Designing a minibinder against the chemotaxis protein CheW

The target is CheW from Acetobacteraceae, a member of the protein family that couples bacterial chemoreceptors to their signalling kinase.

Target sequence (possibly one domain of the protein): MPPFQASAAPGQAGAGALVLFTLGSTDCALPRESVRALLPLPRLDAPPGLPAPLAGFLNLGGAAVPVLDLARLLGLEPGEPHPYRHLILLDRAGGPLALLVDRVAEVLPAGLPLRAVEREASLGGVVTGMVEAEGRPVHRLDPDRLLLAQESAILDALTRQAGERLLRWGAGGGP

Starting design, a 63-residue minibinder: MVIIDIDEIFKVEMIYVTKDGKYIYVPFNKKPDVDPDDVKMMVLKVEDADGNITYYYVKADDR

In silico complex, binder last:
């Protein structure tokens, strides 16, 4: 007697909860477990000469955290700049990373059907699935695919320099 | 900058202070109904489990 065969549905059953946000006209999401925190957009430390996707550095408890303009990183048309944009704070092996996005809207519940996408349709390989929310397609992103190893190394070096500047000026600020 | 857990941040109020001195209170994830050019300051209003309220000043990005 053959056992029950599992359904071959293309979606991932029980896809985790998703943090829903926008990049210009594009609806995107990140796995909730990948998101450490959400923040309003403060004034950033942005010296001249940074690579275009690097919007600057957040001072988080005295440590420099790089802020990437996610629309620019992915080659999407950015929305109009405005002060109401949000940061999505992630952890990664190289340290904390903040993504500058237009607006975080909500957390979508777990269990939404997730459709796979081909890598070529996936914004440089970052989109790993699609869900539907309120009749609109939402692109699920894999945060581990945002940066190539070479890009991550450059980001880490620039972040170290920014952190050293914070330490020097902080140390020199007191008696 | 304060770190607030995701489960709590959508309960946190933002206060948008306009150039003419108005205060607009909205939840973190709601956009205020005010022209961005009229906002001079954002404030994060955080209430802890004991009912203590702390206000965190957030200077908006100039762009």

The site on CheW spans the strand and adjoining loop from Arg36 to Arg43, the strand from Arg103 to Val107, and the loop around Tyr84. All structures and binding outcomes here come from computation rather than measurement. Each trial mutates the best design so far, called the reference, which changes only when a variant comes out ahead.

Trial 1. With glycine in place of Asn29, asparagine in place of Lys31 and isoleucine in place of Val39, the design is expected to be a much weaker binder. In the reference, loop residue Asn29 hydrogen-bonds to CheW Arg103 and Ala105, while Lys31 and Val39 rest against CheW Tyr84. The variant has no reliable placement. Glycine removes a bonding side chain and may loosen the loop, but any of the mutations could be responsible.

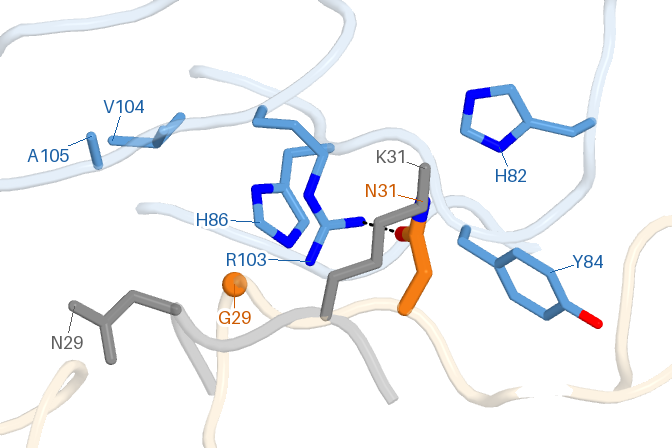
Glycine in place of Asn29 and asparagine in place of Lys31 near CheW Tyr84, Arg103 and Ala105, with old side chains gray, new ones orange and target residues blue. The close-ups each come from a single predicted structure, whose polar contacts are dashed; the text goes by what most predictions agree on, which may be fewer bonds.

Trial 2. Serine in place of Ile9, leucine in place of Phe10 and arginine in place of Pro32 are expected to reduce affinity sharply. Originally Ile9 and Phe10 cover CheW Leu38, Phe10 also reaches the target strand around Val107, and Pro32 meets CheW Tyr84. The variant's position is uncertain, perhaps because both patches lose nonpolar cover at once.

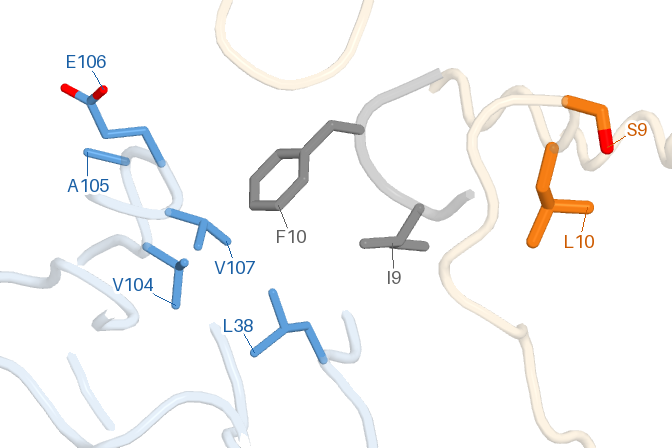
Leucine in place of Phe10 and serine in place of Ile9, overlaid on the reference pose beside CheW Leu38 and Val107.

Trial 3. A variant with phenylalanine in place of Met1, valine in place of Ile4 and tyrosine in place of Lys31 comes out far behind in the prediction. Phe1 keeps methionine's contacts with CheW Leu39 and Leu60 but misses Pro42. Val4 gains backbone bonding to CheW Leu38 and Tyr31 reaches CheW His82, while the binder's Ile3 and Pro36 lose contact with Leu60 and His82, respectively. These mixed changes do not explain so large a setback.

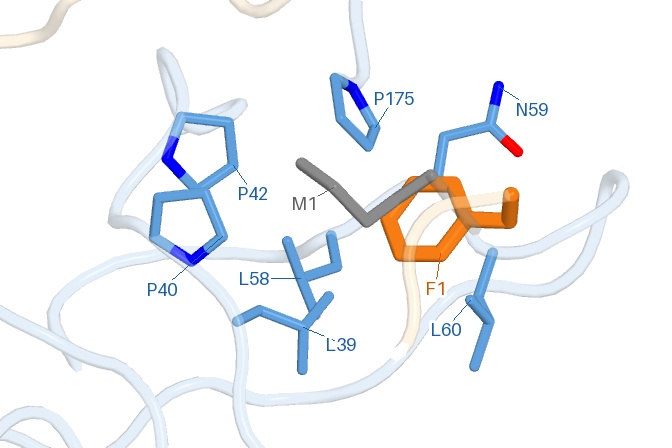
Phenylalanine in place of Met1 beside CheW Leu39, Pro42 and Leu60.

Trial 4. Glutamate in place of Met42 and methionine in place of Arg63 are expected to reduce affinity greatly. Strand residue Met42 only grazes CheW Leu41 and Pro83, and terminal Arg63 only brushes CheW Pro81, yet the variant cannot be placed reliably. Such slight contacts offer no explanation, although a charge at position 42 might disturb the binder's own fold.

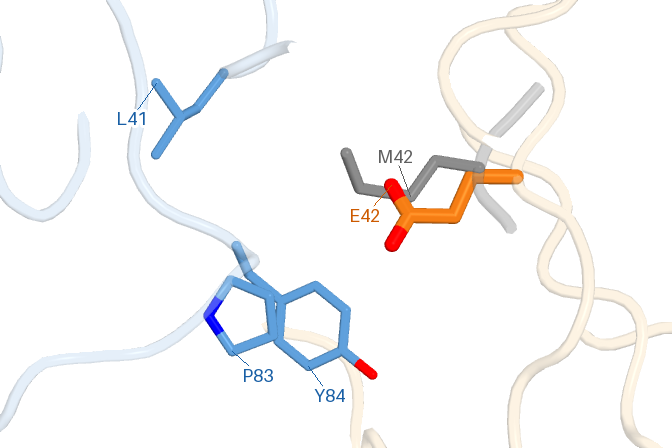
Glutamate in place of Met42 near CheW Leu41, Pro83 and Tyr84.

Trial 5. With leucine in place of both Met14 and Tyr16, the design is expected to be a stronger binder. Both lie in the binder's first strand. Position 14 moves from CheW Pro40 to Tyr84 and Arg103, while position 16 stays on Tyr84. The pose shifts: the binder's Met1 leaves CheW Pro42 and Leu60, Val2 meets CheW Pro40, and Ile4 forms a backbone hydrogen bond with CheW Leu38. The compact leucines may permit a better seating, and both are carried forward.

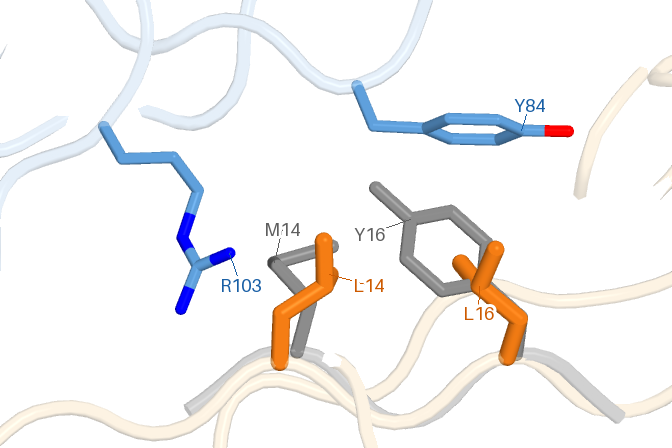
Leucine in place of Met14 and Tyr16 near CheW Tyr84 and Arg103, with the old binder overlaid on the new pose.

Trial 6. Given glutamate in place of Asp7 and phenylalanine in place of Val58, the design comes out far behind in the prediction. Glu7 preserves the salt bridge to CheW Arg32, and Phe58 still touches CheW Pro40. However, the pose shifts, and the binder's Ile6 loses CheW Val35 and its backbone bond with Arg36. Either larger side chain could be displacing the binder.

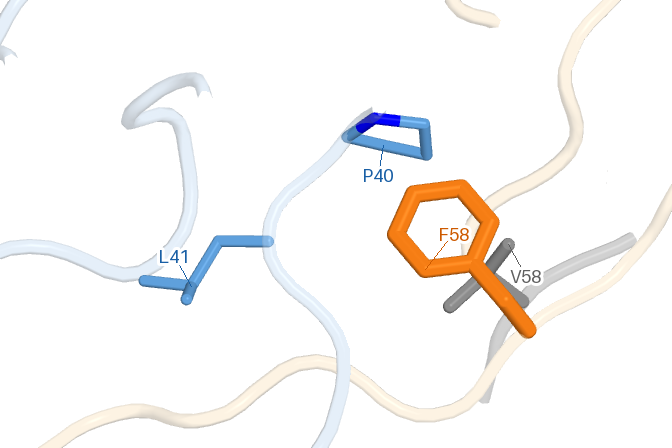
Phenylalanine in place of Val58 near CheW Pro40 and Leu41, with the old binder overlaid on the new pose.

Trial 7. A design with threonine in place of Ile6, tyrosine in place of Asn29 and alanine in place of Lys31 is expected to be a far weaker binder. In the reference, Ile6 nestles against CheW Val19, Val35 and Arg36, Asn29 now hydrogen-bonds to CheW Asp27, and Lys31 pairs with CheW Glu80. No dependable pose emerges, plausibly because a hydrophobic anchor and a salt bridge are compromised together.

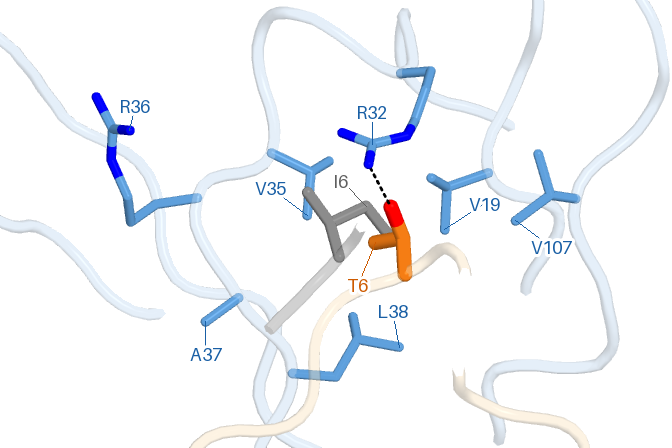
Threonine in place of Ile6 among CheW Val19, Val35 and Arg36.

Trial 8. Isoleucine in place of both Leu14 and Val58 leaves predicted affinity about the same. Ile14 keeps CheW Arg103 and exchanges Tyr84 for His86, while Ile58 remains on CheW Pro40. Both strand positions seem to accept a similar branched side chain, but the reference stands.

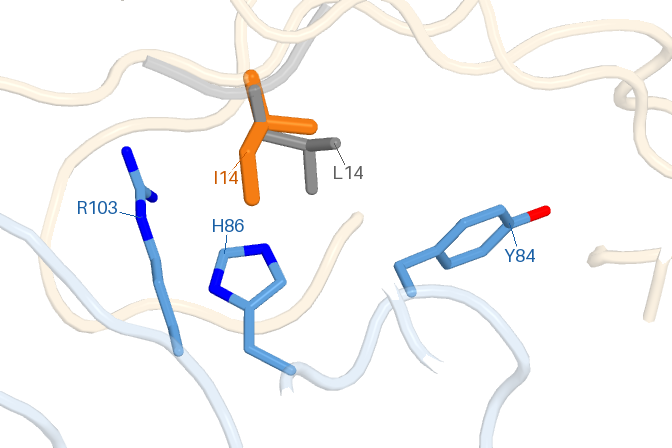
Isoleucine in place of Leu14 near CheW Tyr84, His86 and Arg103.

Trial 9. Glutamate in place of Ile6, phenylalanine in place of Val12 and isoleucine in place of Pro32 put the design far behind in the prediction. Beforehand, Val12 touches CheW Leu38 and pairs its backbone with CheW Ala105, and Pro32 leans on CheW Tyr84. The variant has no trustworthy placement. A charge in Ile6's largely nonpolar niche is a plausible cause, as is crowding at position 12.

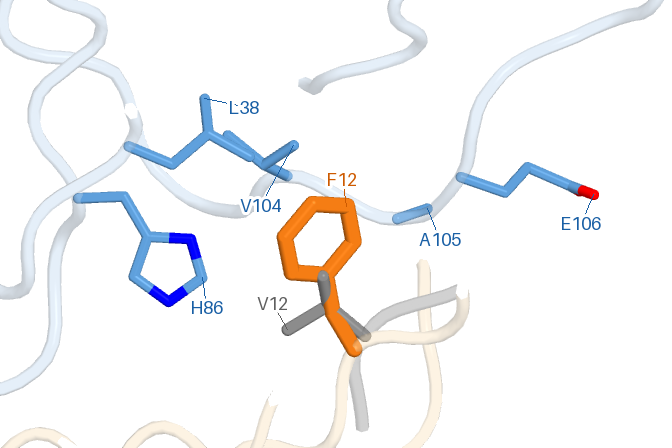
Phenylalanine in place of Val12 near CheW Leu38 and Ala105.

Trial 10. Phenylalanine in place of Leu16 and leucine in place of Asn29 are expected to reduce affinity substantially. Phe16 stays against CheW Tyr84, but Leu29 cannot keep the hydrogen bond to CheW Asp27 and lies on Val104 and Ala105 instead. The binder's N-terminus regains contacts seen in the starting design, and Ile6 loses its backbone bond with CheW Arg36. Restoring an aromatic ring at position 16 may favor the earlier seating, though Leu29 could equally be responsible.

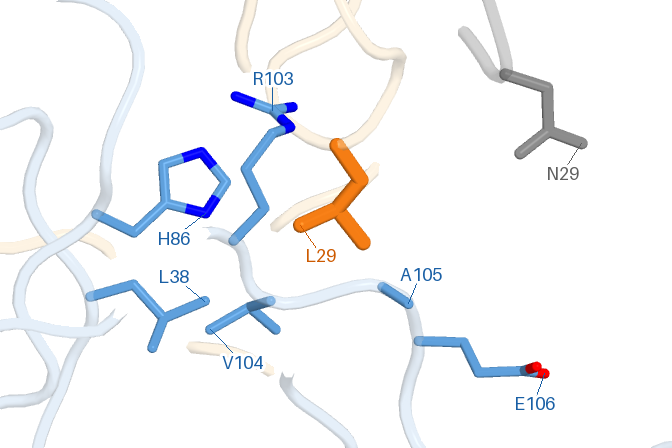
Leucine in place of Asn29 near CheW Arg103, Val104 and Ala105, with the old binder overlaid on the new pose.

Trial 11. With valine in place of Ile3, isoleucine in place of Val26 and arginine in place of Asn29, the design comes out ahead in the prediction. Val3 retains contact with CheW Leu39, and Ile26 retains the backbone bond to CheW Arg103. Arg29 replaces a neutral hydrogen bond with salt bridges to CheW Asp27 and Glu134, despite lying near the like-charged Arg136. The binder's Phe28 also reaches CheW Phe21. Charge pairing is an attractive explanation, although it is not tested alone. All three mutations enter the reference.

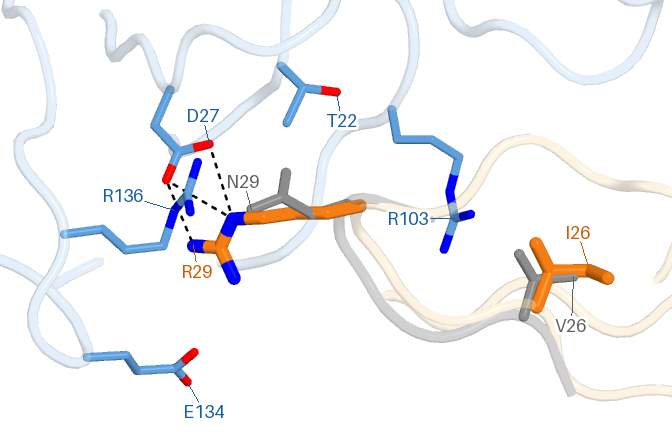
Arginine in place of Asn29 and isoleucine in place of Val26 near CheW Asp27, Arg103, Glu134 and Arg136.

Trial 12. Asparagine in place of Phe10 and methionine in place of Ala60 come out level in the prediction. In the current pose, position 10 holds CheW Val107 through its backbone, which asparagine can do as well. Met60 extends from a loop to CheW Pro83 and Tyr84, where alanine has no lasting contact. Neither mutation is kept here.

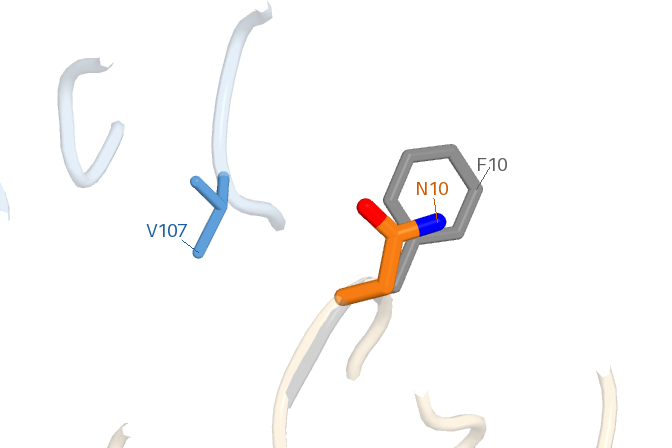
Asparagine in place of Phe10 beside CheW Val107.

Trial 13. Proline in place of Asp5, asparagine in place of Phe10 and threonine in place of Val39 are expected to leave affinity essentially unchanged. Position 5 still only skims CheW Arg36 and Ala37, and Asn10 keeps its backbone bond. Threonine, shaped like valine but bearing a hydroxyl, adds a hydrogen bond to CheW Tyr84, while the binder's Ile6 loses contact with CheW Arg32. The reference is retained.

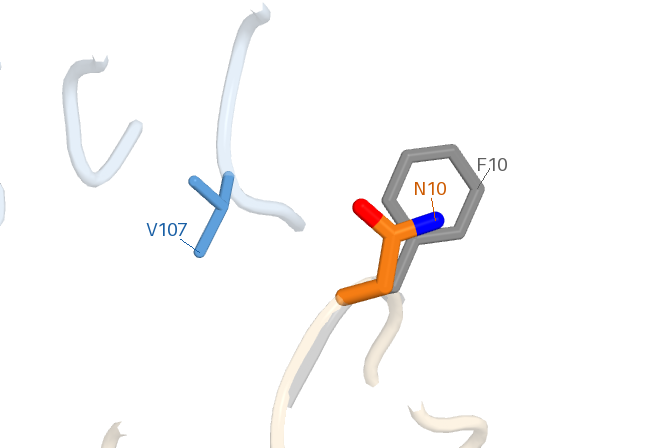
Asparagine in place of Phe10 next to CheW Val107.

Trial 14. The variant with histidine in place of Met1, asparagine in place of Phe10 and threonine in place of Val39 is expected to bind about as well as the reference. His1 keeps CheW Pro42 and Leu58, and trades contact with Leu39 for a hydrogen bond to the backbone of Asn59. Asn10 and Thr39 behave as before. Gains and losses may cancel, and nothing is carried forward.

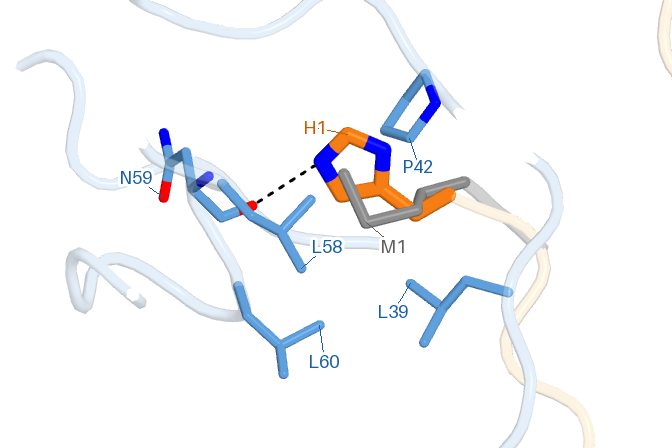
Histidine in place of Met1 near CheW Leu39, Pro42, Leu58 and Asn59.

Trial 15. Asparagine in place of Phe10, threonine in place of Val39 and methionine in place of Ala60 are together expected to enhance affinity. Asn10 preserves the bond to CheW Val107, Thr39 hydrogen-bonds to CheW Tyr84, and Met60 covers Pro83 and Tyr84. The binder's Val34 adds a backbone bond to that tyrosine, although Leu14 leaves it. Only Thr39 distinguishes this variant from trial 12, yet it brings no clear gain in trials 13 and 14, which lack Met60. Small benefits around Tyr84 may therefore add up. This design becomes the reference.

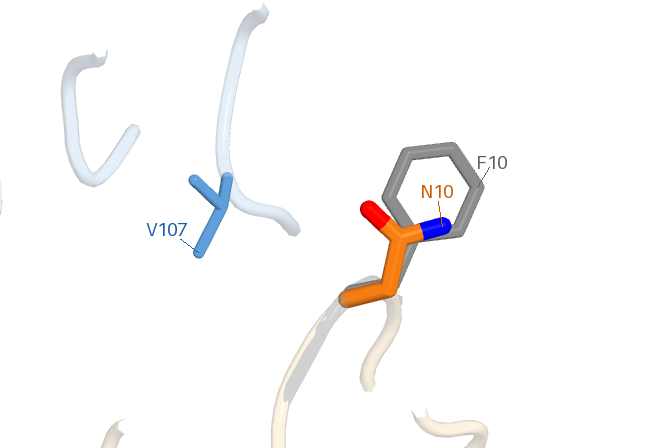
Asparagine in place of Phe10 alongside CheW Val107.

Trial 16. With leucine in place of Val2, valine in place of Asp5 and arginine in place of Met42, the design is expected to be a much weaker binder. In the reference, Val2 sits on CheW Pro40, Asp5 is peripheral, and Met42 now touches CheW Tyr84. The variant finds no convincing pose. As in trial 4, a charged residue at position 42 accompanies the setback, suggesting a need for nonpolar character there without proving it.

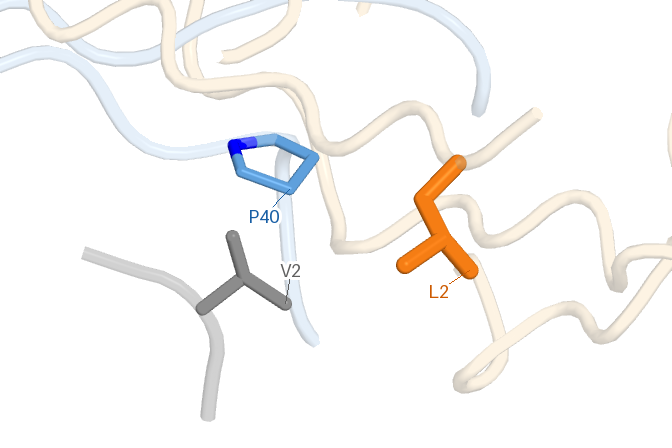
Leucine in place of Val2 beside CheW Pro40, overlaid on the reference pose.

Trial 17. Tyrosine in place of Asp5, isoleucine in place of Leu16 and methionine in place of Arg63 make little difference to predicted affinity. Tyr5 stays at the margin, and Ile16 maintains contact with CheW Tyr84. Met63 remains on CheW Pro83 but lacks the backbone bond to Arg43. These positions appear to allow some latitude, and the reference is unchanged.

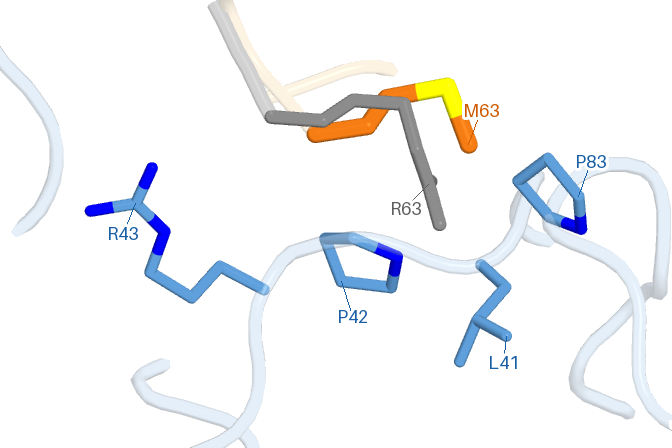
Methionine in place of Arg63 near CheW Arg43 and Pro83.

Trial 18. A design with tryptophan in place of Ile4 and phenylalanine in place of Pro36 comes out far behind in the prediction. Trp4 keeps the backbone bond with CheW Leu38 and adds side-chain contact with Leu38 and Pro40, while Phe36 stays on CheW Pro83 and Tyr84. Elsewhere, the binder's Val12 loses CheW Leu38, Pro32 loses CheW His82, and Val34 loses its bond to Tyr84. The large rings may gain contact at their neighbors' expense.

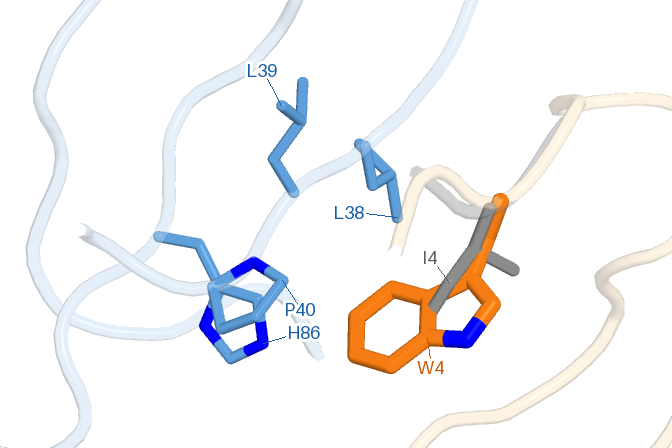
Tryptophan in place of Ile4 near CheW Leu38 and Pro40.

Trial 19. Histidine in place of Arg29 and serine in place of Arg63 are expected to reduce affinity markedly. His29 gives up the salt bridge to CheW Asp27 and lies against Ala105, while Ser63 no longer holds CheW Arg43 or Pro83. The pose shifts, and the binder's Ile6 again loses its bond with CheW Arg36. Since methionine is tolerated at position 63, losing Arg29 is the likelier cause, though serine may contribute.

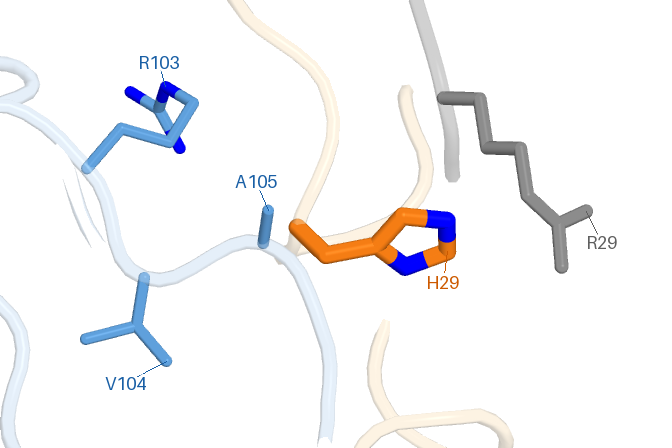
Histidine in place of Arg29 near CheW Arg103, Val104 and Ala105, with the old binder overlaid on the new pose.

The best design overall is that of trial 15, which includes the mutations from trials 5 and 11. It is expected to be a far stronger binder than the starting design, and its interface is predicted with confidence.

Final sequence: MVVIDIDEINKVELILVTKDGKYIYIPFRKKPDVDPDDTKMMVLKVEDADGNITYYYVKMDDR

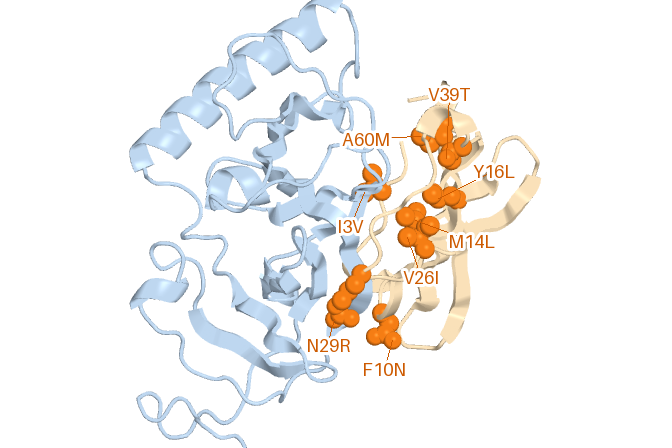
The whole final complex, with CheW pale blue, the binder pale orange and side chains that differ from the start as orange spheres.

On this target, the predictions favor a binder whose positions 4, 6, 10 and 12 form backbone hydrogen bonds with CheW Leu38, Arg36, Val107 and Ala105, respectively. Moderate aliphatic side chains suit most of this stretch, especially Ile6 against CheW Val35, while position 10 can be polar once this pose is established. Around CheW Tyr84 and Arg103, they favor leucine or isoleucine at binder positions 14 and 16. Threonine at 39 and methionine at 60 appear to work together on the Tyr84 loop, and the binder's Phe28 lies against the target strand around Phe21. The preferred charges are complementary: binder Arg29 with CheW Asp27, Lys31 with Glu80, and Asp7 with Arg32.

The predictions disfavor variants with polar residues at binder position 6, charges at 42, a neutral replacement for Arg29, or aromatic rings at 4, 12, 16, 36 or 58. Each of these changes is tested only alongside others, so the individual cautions remain inferences.